Side-chain replacements in a nanobody designed against a Pseudobutyrivibrio acetyltransferase

The site on this predicted acetyltransferase from Pseudobutyrivibrio posed a problem of mixed chemistry. Aromatic and aliphatic side chains lay among acidic loops and a few basic residues, so a binder had to cover nonpolar surface while leaving charged groups either paired or in water. All structures and binding effects described here were computed rather than measured.

Target sequence: MIYLKEANIEDAKAEYEMFAQMPEDENGFTNPEFGASFDEYVNTILPKKINNSKGLDLPDGFVPQTDFFLWDDDKVVGLFRLRHYLNDFLRENAGHIGYGIRKDSRGNGYATKGLELLLAVGKDIIEEDEFYLSVHKDNKASIKVQMSNGAKIVREDEINYYTRIAKN

Starting nanobody: QVQLVETGGGLVQAGGSLRLSCAASGNFKSTYPMGWFRQAPGKQRELVAAITAVGNANYADSVKGRFTISRDNTKGSVYLQMNSLKPEDTAVYYCAAWDIHWFNEDDMYWGRGTQVTVSS

Folding the sequences together gives this model.
Amino acid sequence: MIYLKEANIEDAKAEYEMFAQMPEDENGFTNPEFGASFDEYVNTILPKKINNSKGLDLPDGFVPQTDFFLWDDDKVVGLFRLRHYLNDFLRENAGHIGYGIRKDSRGNGYATKGLELLLAVGKDIIEEDEFYLSVHKDNKASIKVQMSNGAKIVREDEINYYTRIAKN
Amino acid sequence: QVQLVETGGGLVQAGGSLRLSCAASGNFKSTYPMGWFRQAPGKQRELVAAITAVGNANYADSVKGRFTISRDNTKGSVYLQMNSLKPEDTAVYYCAAWDIHWFNEDDMYWGRGTQVTVSS
């Protein structure tokens, strides 16, 4: 069974196992705290993720966001991040959504399924009339994931496509 | 690992100008957006300006018209030209870089910061 679940304390071990396997930076996943211990995850990183979803502990220029882990039965296979609304910077650049799939789980359709599930829950969360996304033109896999979920390209530059997915 | 090193901070009189520079090294990708944040004593860090790899810039309202962000992708560098400085611009200025999908404080690379002090 494939499902999304918000970051939470009870699942910290399974979440950490996925987080710890992510490299410092790989194809759209920056991990500046690469090498964090489980204690650091449980006591610092995860509480901040939970607070951010409540609009707490956010510096100016950042918006509330929720981290959803993608589960296949009892294994965490990916991470999907949903911003609750957009400021001017996010509207023109990153948009609502970022995601990544655990390296050893790629090529199994998890990104496409996870985005589908995120859009279903996110339509009741985001303030905007549609989902804003972006993707690097070199990232063919992510382009396909977005297009498979009904994305339309509304703008591009030399490096990125900027896309929209309808709420309904 | 990505390393970001800021230079160009200092003491300047109100109405003056400073130019901050930030050089990226390590696993830095030229496709990363980059930006400047600042933190005044007793306040939270705040976004000042950000620029995409293709040069699209955004500014905080408090600095529009006075500050200009630019970048040199061949050097992996980002710059902040600060004109018409005010005492309220006094802060530690931090360079940051991130992936377009992961704009959150904990997922960004940060420099160590450079002090800017604007005297009246």
């Amino acid at each position: 069974m494939i499902y999304l679940k918000e970051a939470n304390i009870e699942d910290a071990k399974a979440e950490y196992e996925m987080f710890a396997q992510m490299p410092e930076d790989e194809n759209g996943f920056t991990n500046p705290e690469f090498g964090a211990s489980f204690d650091e995850y449980v006591n610092t990183i995860l509480p901040k993720k939970i607070n951010n979803s409540k609009g707490l502990d956010l510096p100016d220029g950042f918006v509330p966001q929720t981290d959803f882990f993608l589960w296949d039965d009892d294994k965490v296979v990916g991470l999907f991040r949903l911003r609750h609304y957009l400021n001017d910077f996010l509207r023109e650049n990153a948009g609502h959504i970022g995601y990544g799939i655990r390296k050893d789980s790629r090529g199994n359709g998890y990104a496409t399924k996870g985005l589908e599930l995120l859009l279903a829950v996110g339509k009741d969360i985001i303030e905007e009339d549609e989902f804003y996304l972006s993707v690097h033109k070199d990232n063919k896999a992510s382009i396909k994931v977005q297009m498979s979920n009904g994305a339309k390209i509304v703008r591009e530059d030399e490096i990125n496509y900027y896309t929209r997915i309808a709420k309904n | 690992q990505v390393q970001l090193v800021e230079t160009g901070g200092g003491l300047v009189q109100a109405g003056g100008s400073l130019r901050l520079s930030c050089a990226a090294s390590g696993n830095f990708k030229s496709t990363y957006p980059m930006g400047w944040f600042r933190q005044a004593p007793g306040k939270q860090r705040e976004l000042v300006a950000a620029i995409t790899a293709v040069g699209n810039a955004n500014y905080a309202d408090s600095v529009k018209g006075r500050f200009t962000i630019s970048r040199d992708n061949t050097k992996g560098s980002v710059y902040l030209q600060m004109n018409s400085l005010k005492p309220e611009d006094t802060a530690v200025y931090y360079c940051a870089a991130w992936d377009i999908h992961w704009f959150n404080e904990d997922d960004m690379y940060w420099g160590r910061g450079t002090q800017v002090t604007v005297s009246s």

Residues are numbered sequentially along each chain, without an antibody numbering scheme. Initially, CDR3 supplied much of the interface: its W102 lay against target F29, L79, R81, G98 and Y99, and its F103 against target F62, F89 and L90. Each candidate was made from the best design so far, called the parent, and compared with it.

The CDR2 replacement V54L scored below the parent. Valine had rested against the target loop of D157, E158 and I159. The candidate could not be placed reliably on the target, so a poor fit of the longer leucine was only a possible explanation.

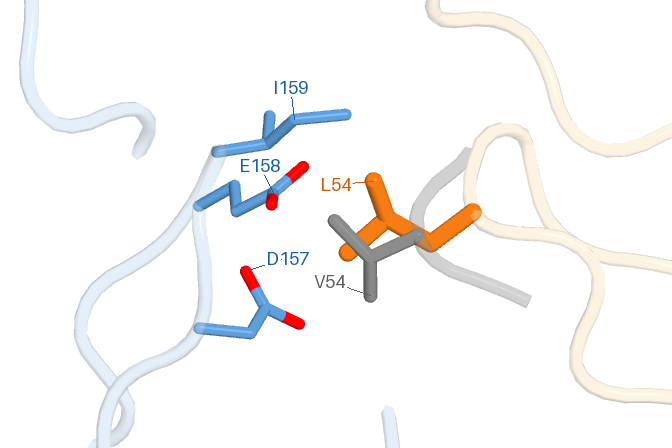
V54L beside target D157, E158 and I159, with the old side chain gray, the new one orange and target residues blue. Here and below, any dashes link polar atoms that lie close in one sampled model; the description keeps to bonds found in a majority of the models.

M108V, in CDR3, was predicted to destabilize the complex. Methionine had lain against target F62, a ring that the shorter, branched valine may have been unable to reach. The modelled arrangement was too uncertain to confirm this.

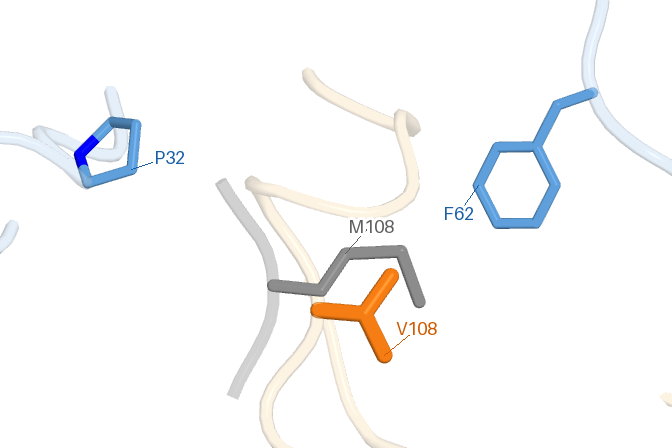
M108V with target P32 and F62.

V54M gave a poorer predicted binder. As with leucine, no dependable structure showed what became of the contacts with target D157, E158 and I159. Both longer side chains had fallen behind valine, which suggested that compact shape mattered beside this loop.

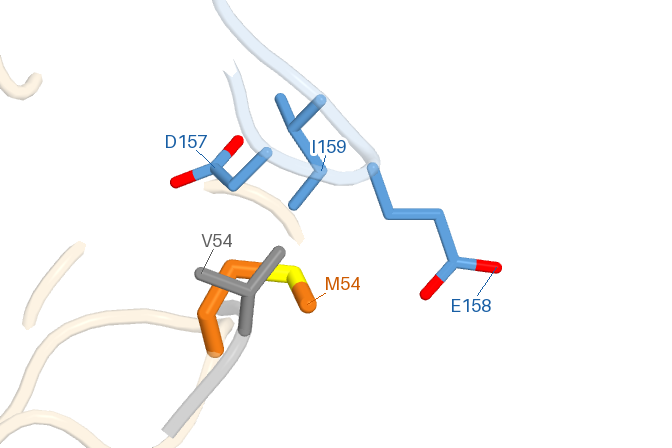
V54M beside target D157, E158 and I159.

Y109R, at the end of CDR3, scored level with the parent and was not retained. Tyrosine had contacted target E24, T30 and P32, whereas arginine formed a salt bridge with E24. The new charge pair apparently did no more than compensate for the lost packing.

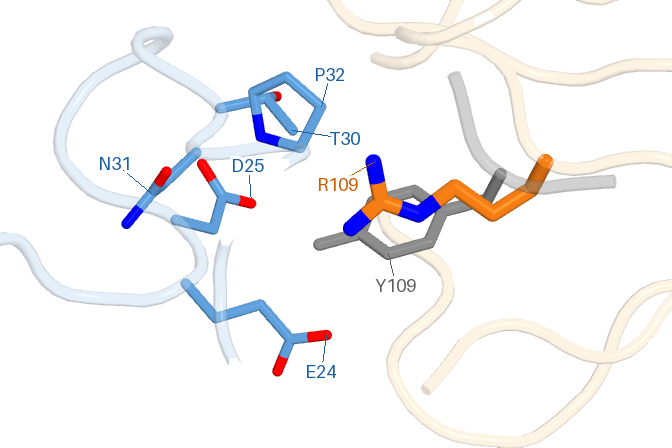
Y109R with target E24, D25, T30 and P32.

The CDR3 replacement H101Q was predicted to stabilize the complex and was carried forward. Glutamine preserved both the main-chain hydrogen bond to target R83 and the bond to the backbone of target S134, while its packing shifted from S134 to target G98. Elsewhere, binder Y109 lost contact with target E24. A flexible amide may have fitted against these strands more easily than a rigid imidazole ring.

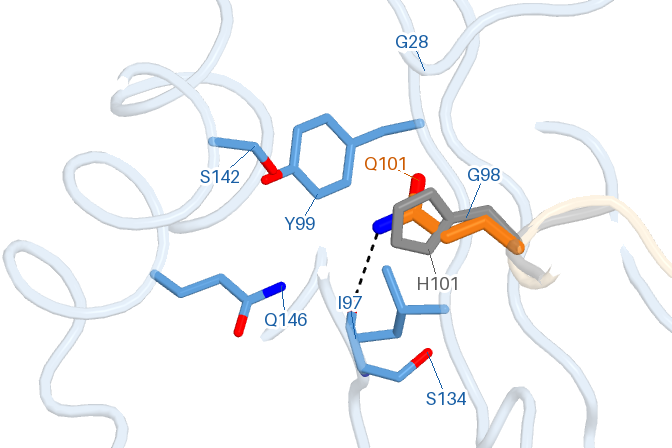
H101Q among target G98, Y99 and S134.

With E105F in CDR3, the candidate scored below its new parent. Glutamate had combined a salt bridge to target K48 with packing against target P59 and F62, and phenylalanine kept only the latter contacts. Binder D106 picked up a bridge to K48 and binder Y109 returned to target E24, but these gains seemingly could not replace the glutamate.

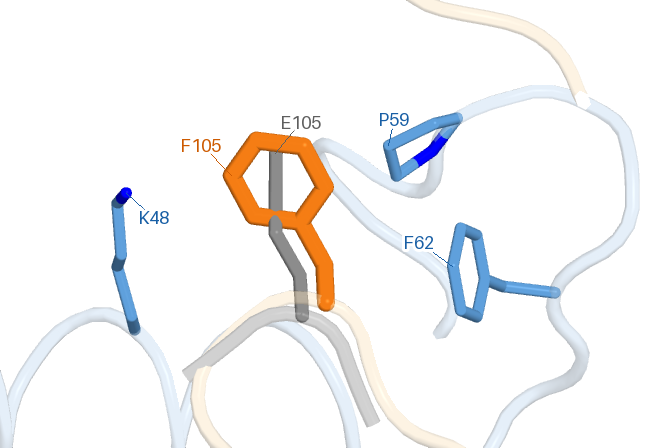
E105F with target K48, P59 and F62.

I100S, also in CDR3, produced a poorer predicted binder. Isoleucine had leaned on target N93, while serine only grazed target A94, S134 and N160. The hydrogen bond from binder N104 to target Q65 also disappeared. A small polar side chain probably left this space underfilled.

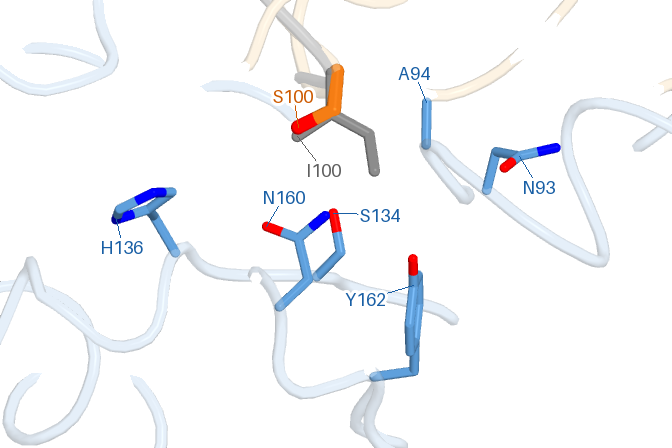
I100S near target N93, A94, S134 and N160.

N104D left the predicted stability essentially unchanged, and the parent was kept. Aspartate at this CDR3 position maintained the hydrogen bond and packing with target Q65 and added contact with target R81, while binder D106 gained a salt bridge to target K48. The cost of removing water from a carboxylate may have offset these additions.

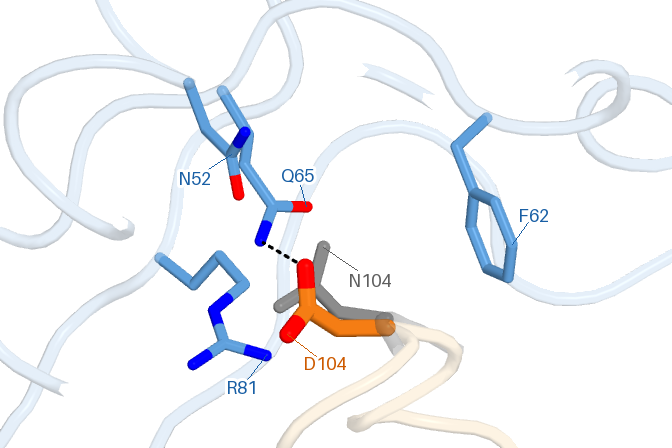
N104D with target N52, Q65 and R81.

F103I scored far below the parent. In the middle of CDR3, phenylalanine had contacted target F62 and F89 while its backbone hydrogen-bonded to target R83. No trustworthy binding geometry emerged for isoleucine, but the size of the loss suggested that a broad aromatic ring helped seat the loop.

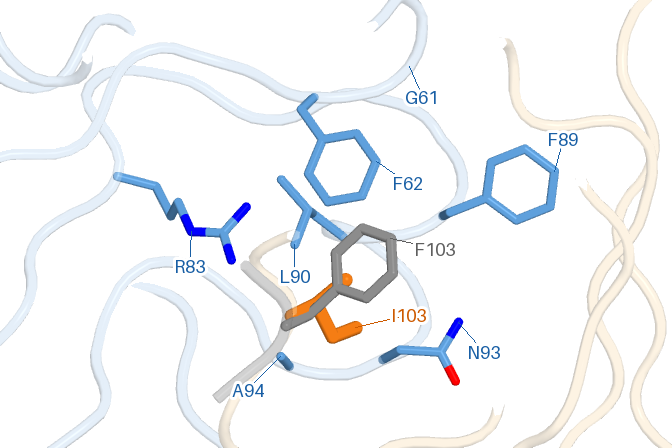
F103I among target F62, R83, F89 and L90.

Y109S yielded a better predicted binder, which became the parent. Tyrosine had by then contacted only target P32, and serine made no persistent contact. Elsewhere, binder D99 gained a hydrogen bond to target T30, binder I100 reached target A94, and binder Q101 switched its backbone partner from target S134 to Y99. Binder W102 and F103 lost hydrogen bonds to target G28 and R83, respectively. Since bulky arginine had been neutral here, a small residue may have let CDR3 settle differently.

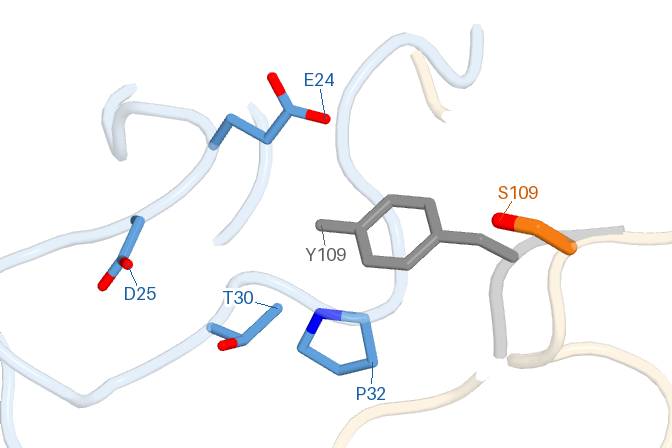
Y109S with target E24, T30 and P32.

The replacement E105D was predicted to destabilize the complex. Aspartate retained the salt bridge to target K48 and the packing against target P59 and F62, so its own contacts did not explain the result. However, binder L47 lost contact with target G61, binder Q101 its bond to target Y99, and binder D106 its bridge to K48. Together with E105F, this suggested that both charge and reach mattered.

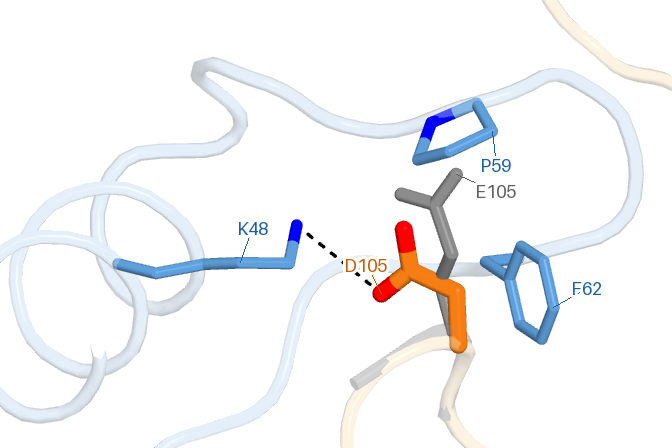
E105D beside target K48, P59 and F62.

D107N, in CDR3, scored above the parent and was adopted. Aspartate had formed a salt bridge with target R81 but also sat close to the negative charge of target E33. Asparagine hydrogen-bonded to both and to the backbone of target P32, against which it still packed. Binder F103 recovered its bond to target R83, and binder W102 exchanged packing for a hydrogen bond at target T30. Relief of repulsion, with the added bonds, plausibly outweighed the lost salt bridge.

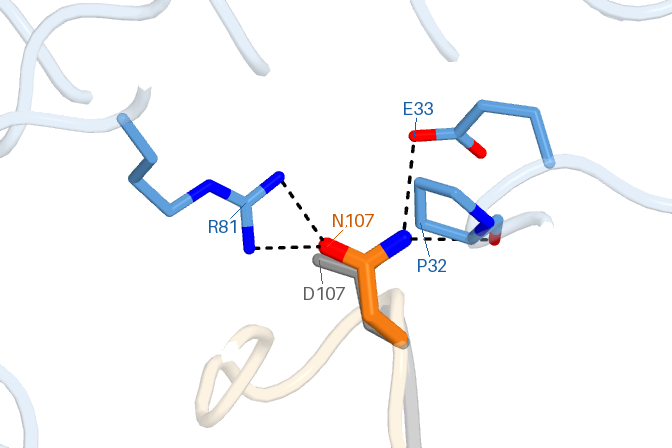
D107N with target P32, E33 and R81.

In CDR1, T31S made no appreciable difference to predicted binding, and threonine stayed. Both side chains rested against target I159, implying that the extra methyl group of threonine contributed little.

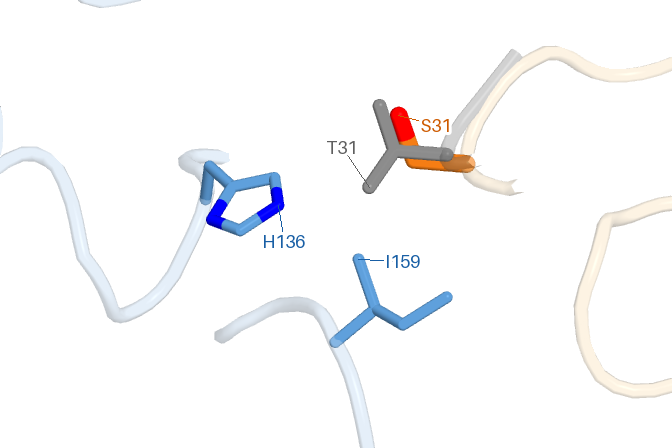
T31S near target H136 and I159.

The neighbouring replacement Y32V gave a much poorer predicted binder. Tyrosine had only brushed target T30, and valine had no lasting contact. Yet binder D99 and W102 both lost hydrogen bonds to T30, and binder N27 lost its packing against target E24. The tyrosine ring may therefore have supported the surrounding loops, a role that its direct contacts understated.

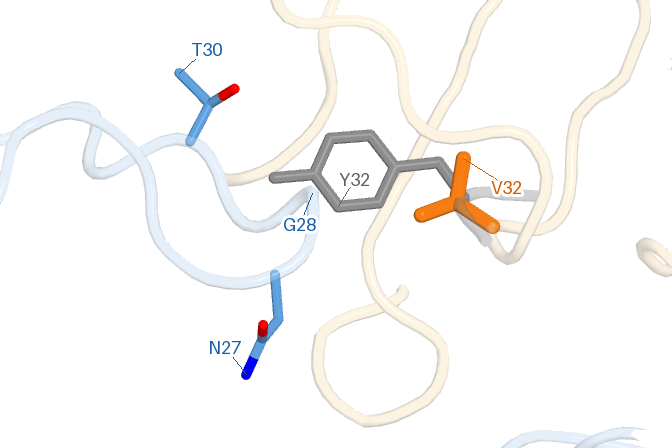
Y32V with target N27, G28 and T30.

I100M was predicted to stabilize the complex and passed into the parent. Methionine kept the contacts with target N93 and A94 and extended to target F89. Binder P33 and T52 gained packing against target F89 and N93, respectively, and binder N56 bonded to target E92. Binder W102 gave up a backbone bond to target R81, and binder N107 its packing against target P32. Taken with I100S, this pointed to a space best filled by a long, flexible, nonpolar side chain.

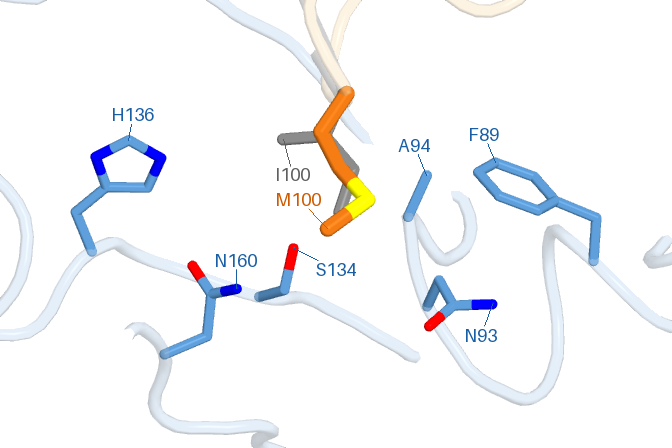
I100M among target F89, N93 and A94.

The candidate carrying N58R in CDR2 scored below the parent. Asparagine had hydrogen-bonded to target E92 and N93 while lying against target D88 and F89. Arginine formed a salt bridge with E92 and still touched F89, but lost the other partners, and the recently gained contacts of binder P33, T52 and N56 vanished. Its bulk probably disturbed a closely fitted polar network.

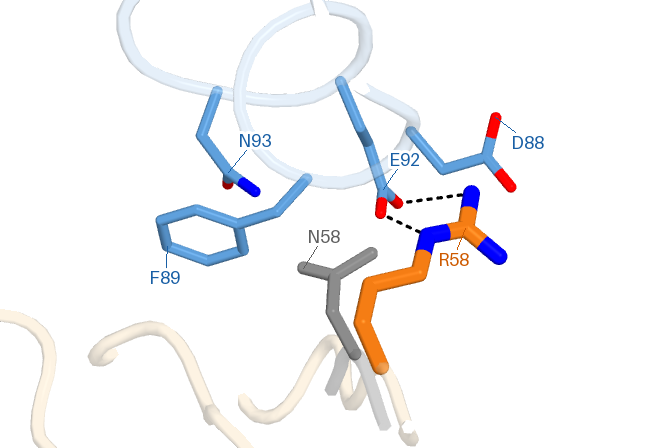
N58R with target D88, F89, E92 and N93.

F103Y scored about the same as the parent and was not carried forward. Tyrosine preserved the packing against target F62, F89 and L90 and the backbone bond to target R83, adding a hydrogen bond to the backbone of target G61. Set beside F103I, this suggested that the ring was the important feature and that the hydroxyl was merely tolerated.

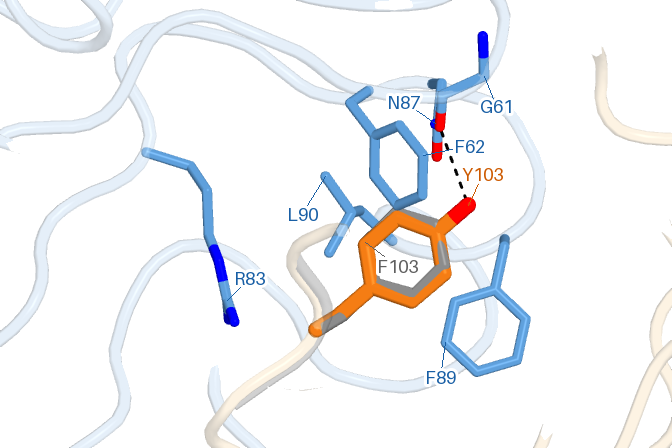
F103Y among target G61, F62, F89 and L90.

N56V, in CDR2, was predicted to destabilize the complex. Asparagine had hydrogen-bonded to target E92 and N93, whereas valine, lacking a polar group, found no stable partner. Binder P33, T52 and N58 also lost packing against target F89, N93 and D88, respectively. Contacts regained by binder Q101, W102 and N107 apparently did not make up for the loosening along this target helix.

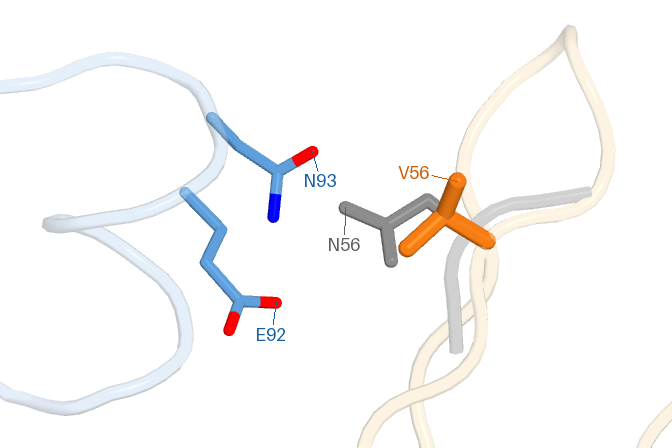
N56V beside target E92 and N93.

The best design overall was H101Q+Y109S+D107N+I100M. It scored far above the starting nanobody, and its interface was predicted with confidence.

Final sequence: QVQLVETGGGLVQAGGSLRLSCAASGNFKSTYPMGWFRQAPGKQRELVAAITAVGNANYADSVKGRFTISRDNTKGSVYLQMNSLKPEDTAVYYCAAWDMQWFNEDNMSWGRGTQVTVSS

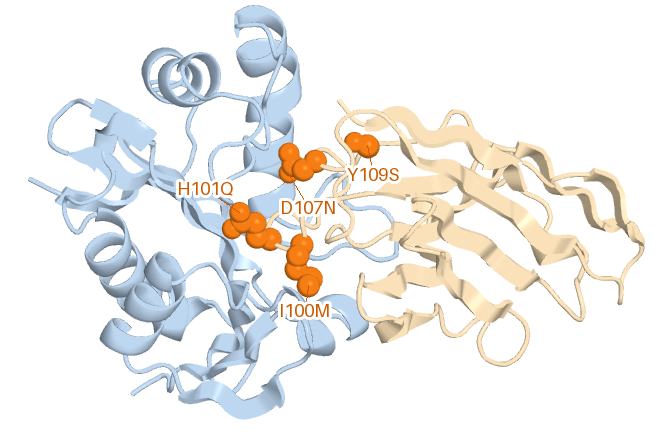
The whole final complex, with the target pale blue, the binder pale orange and side chains that differ from the start as orange spheres.

The predictions favored a binder whose CDR3 presented a nonpolar core. Binder W102, which was never varied, lay against target F29, L79 and R81. Binder position 103 needed an aromatic ring, either phenylalanine or tyrosine, against target F62 and F89. Methionine was preferred at binder positions 100 and 108, where it reached target F89 and F62, respectively. Binder Y32 appeared to support the interface indirectly, and position 109 did best with a small serine.

Around this core, the predictions favored neutral amides on the binder: Q101 against the target strands, N107 between the opposite charges of target E33 and R81, and N56 and N58 beside target E92 and N93. At binder position 105 they favored the charge and length of glutamate, facing target K48. The binder changes to avoid were removing the rings at 32 and 103, shortening the side chains at 100, 105 and 108, lengthening those at 54 and 58, and making 56 or 105 nonpolar. An added salt bridge was not in itself enough to improve predicted binding.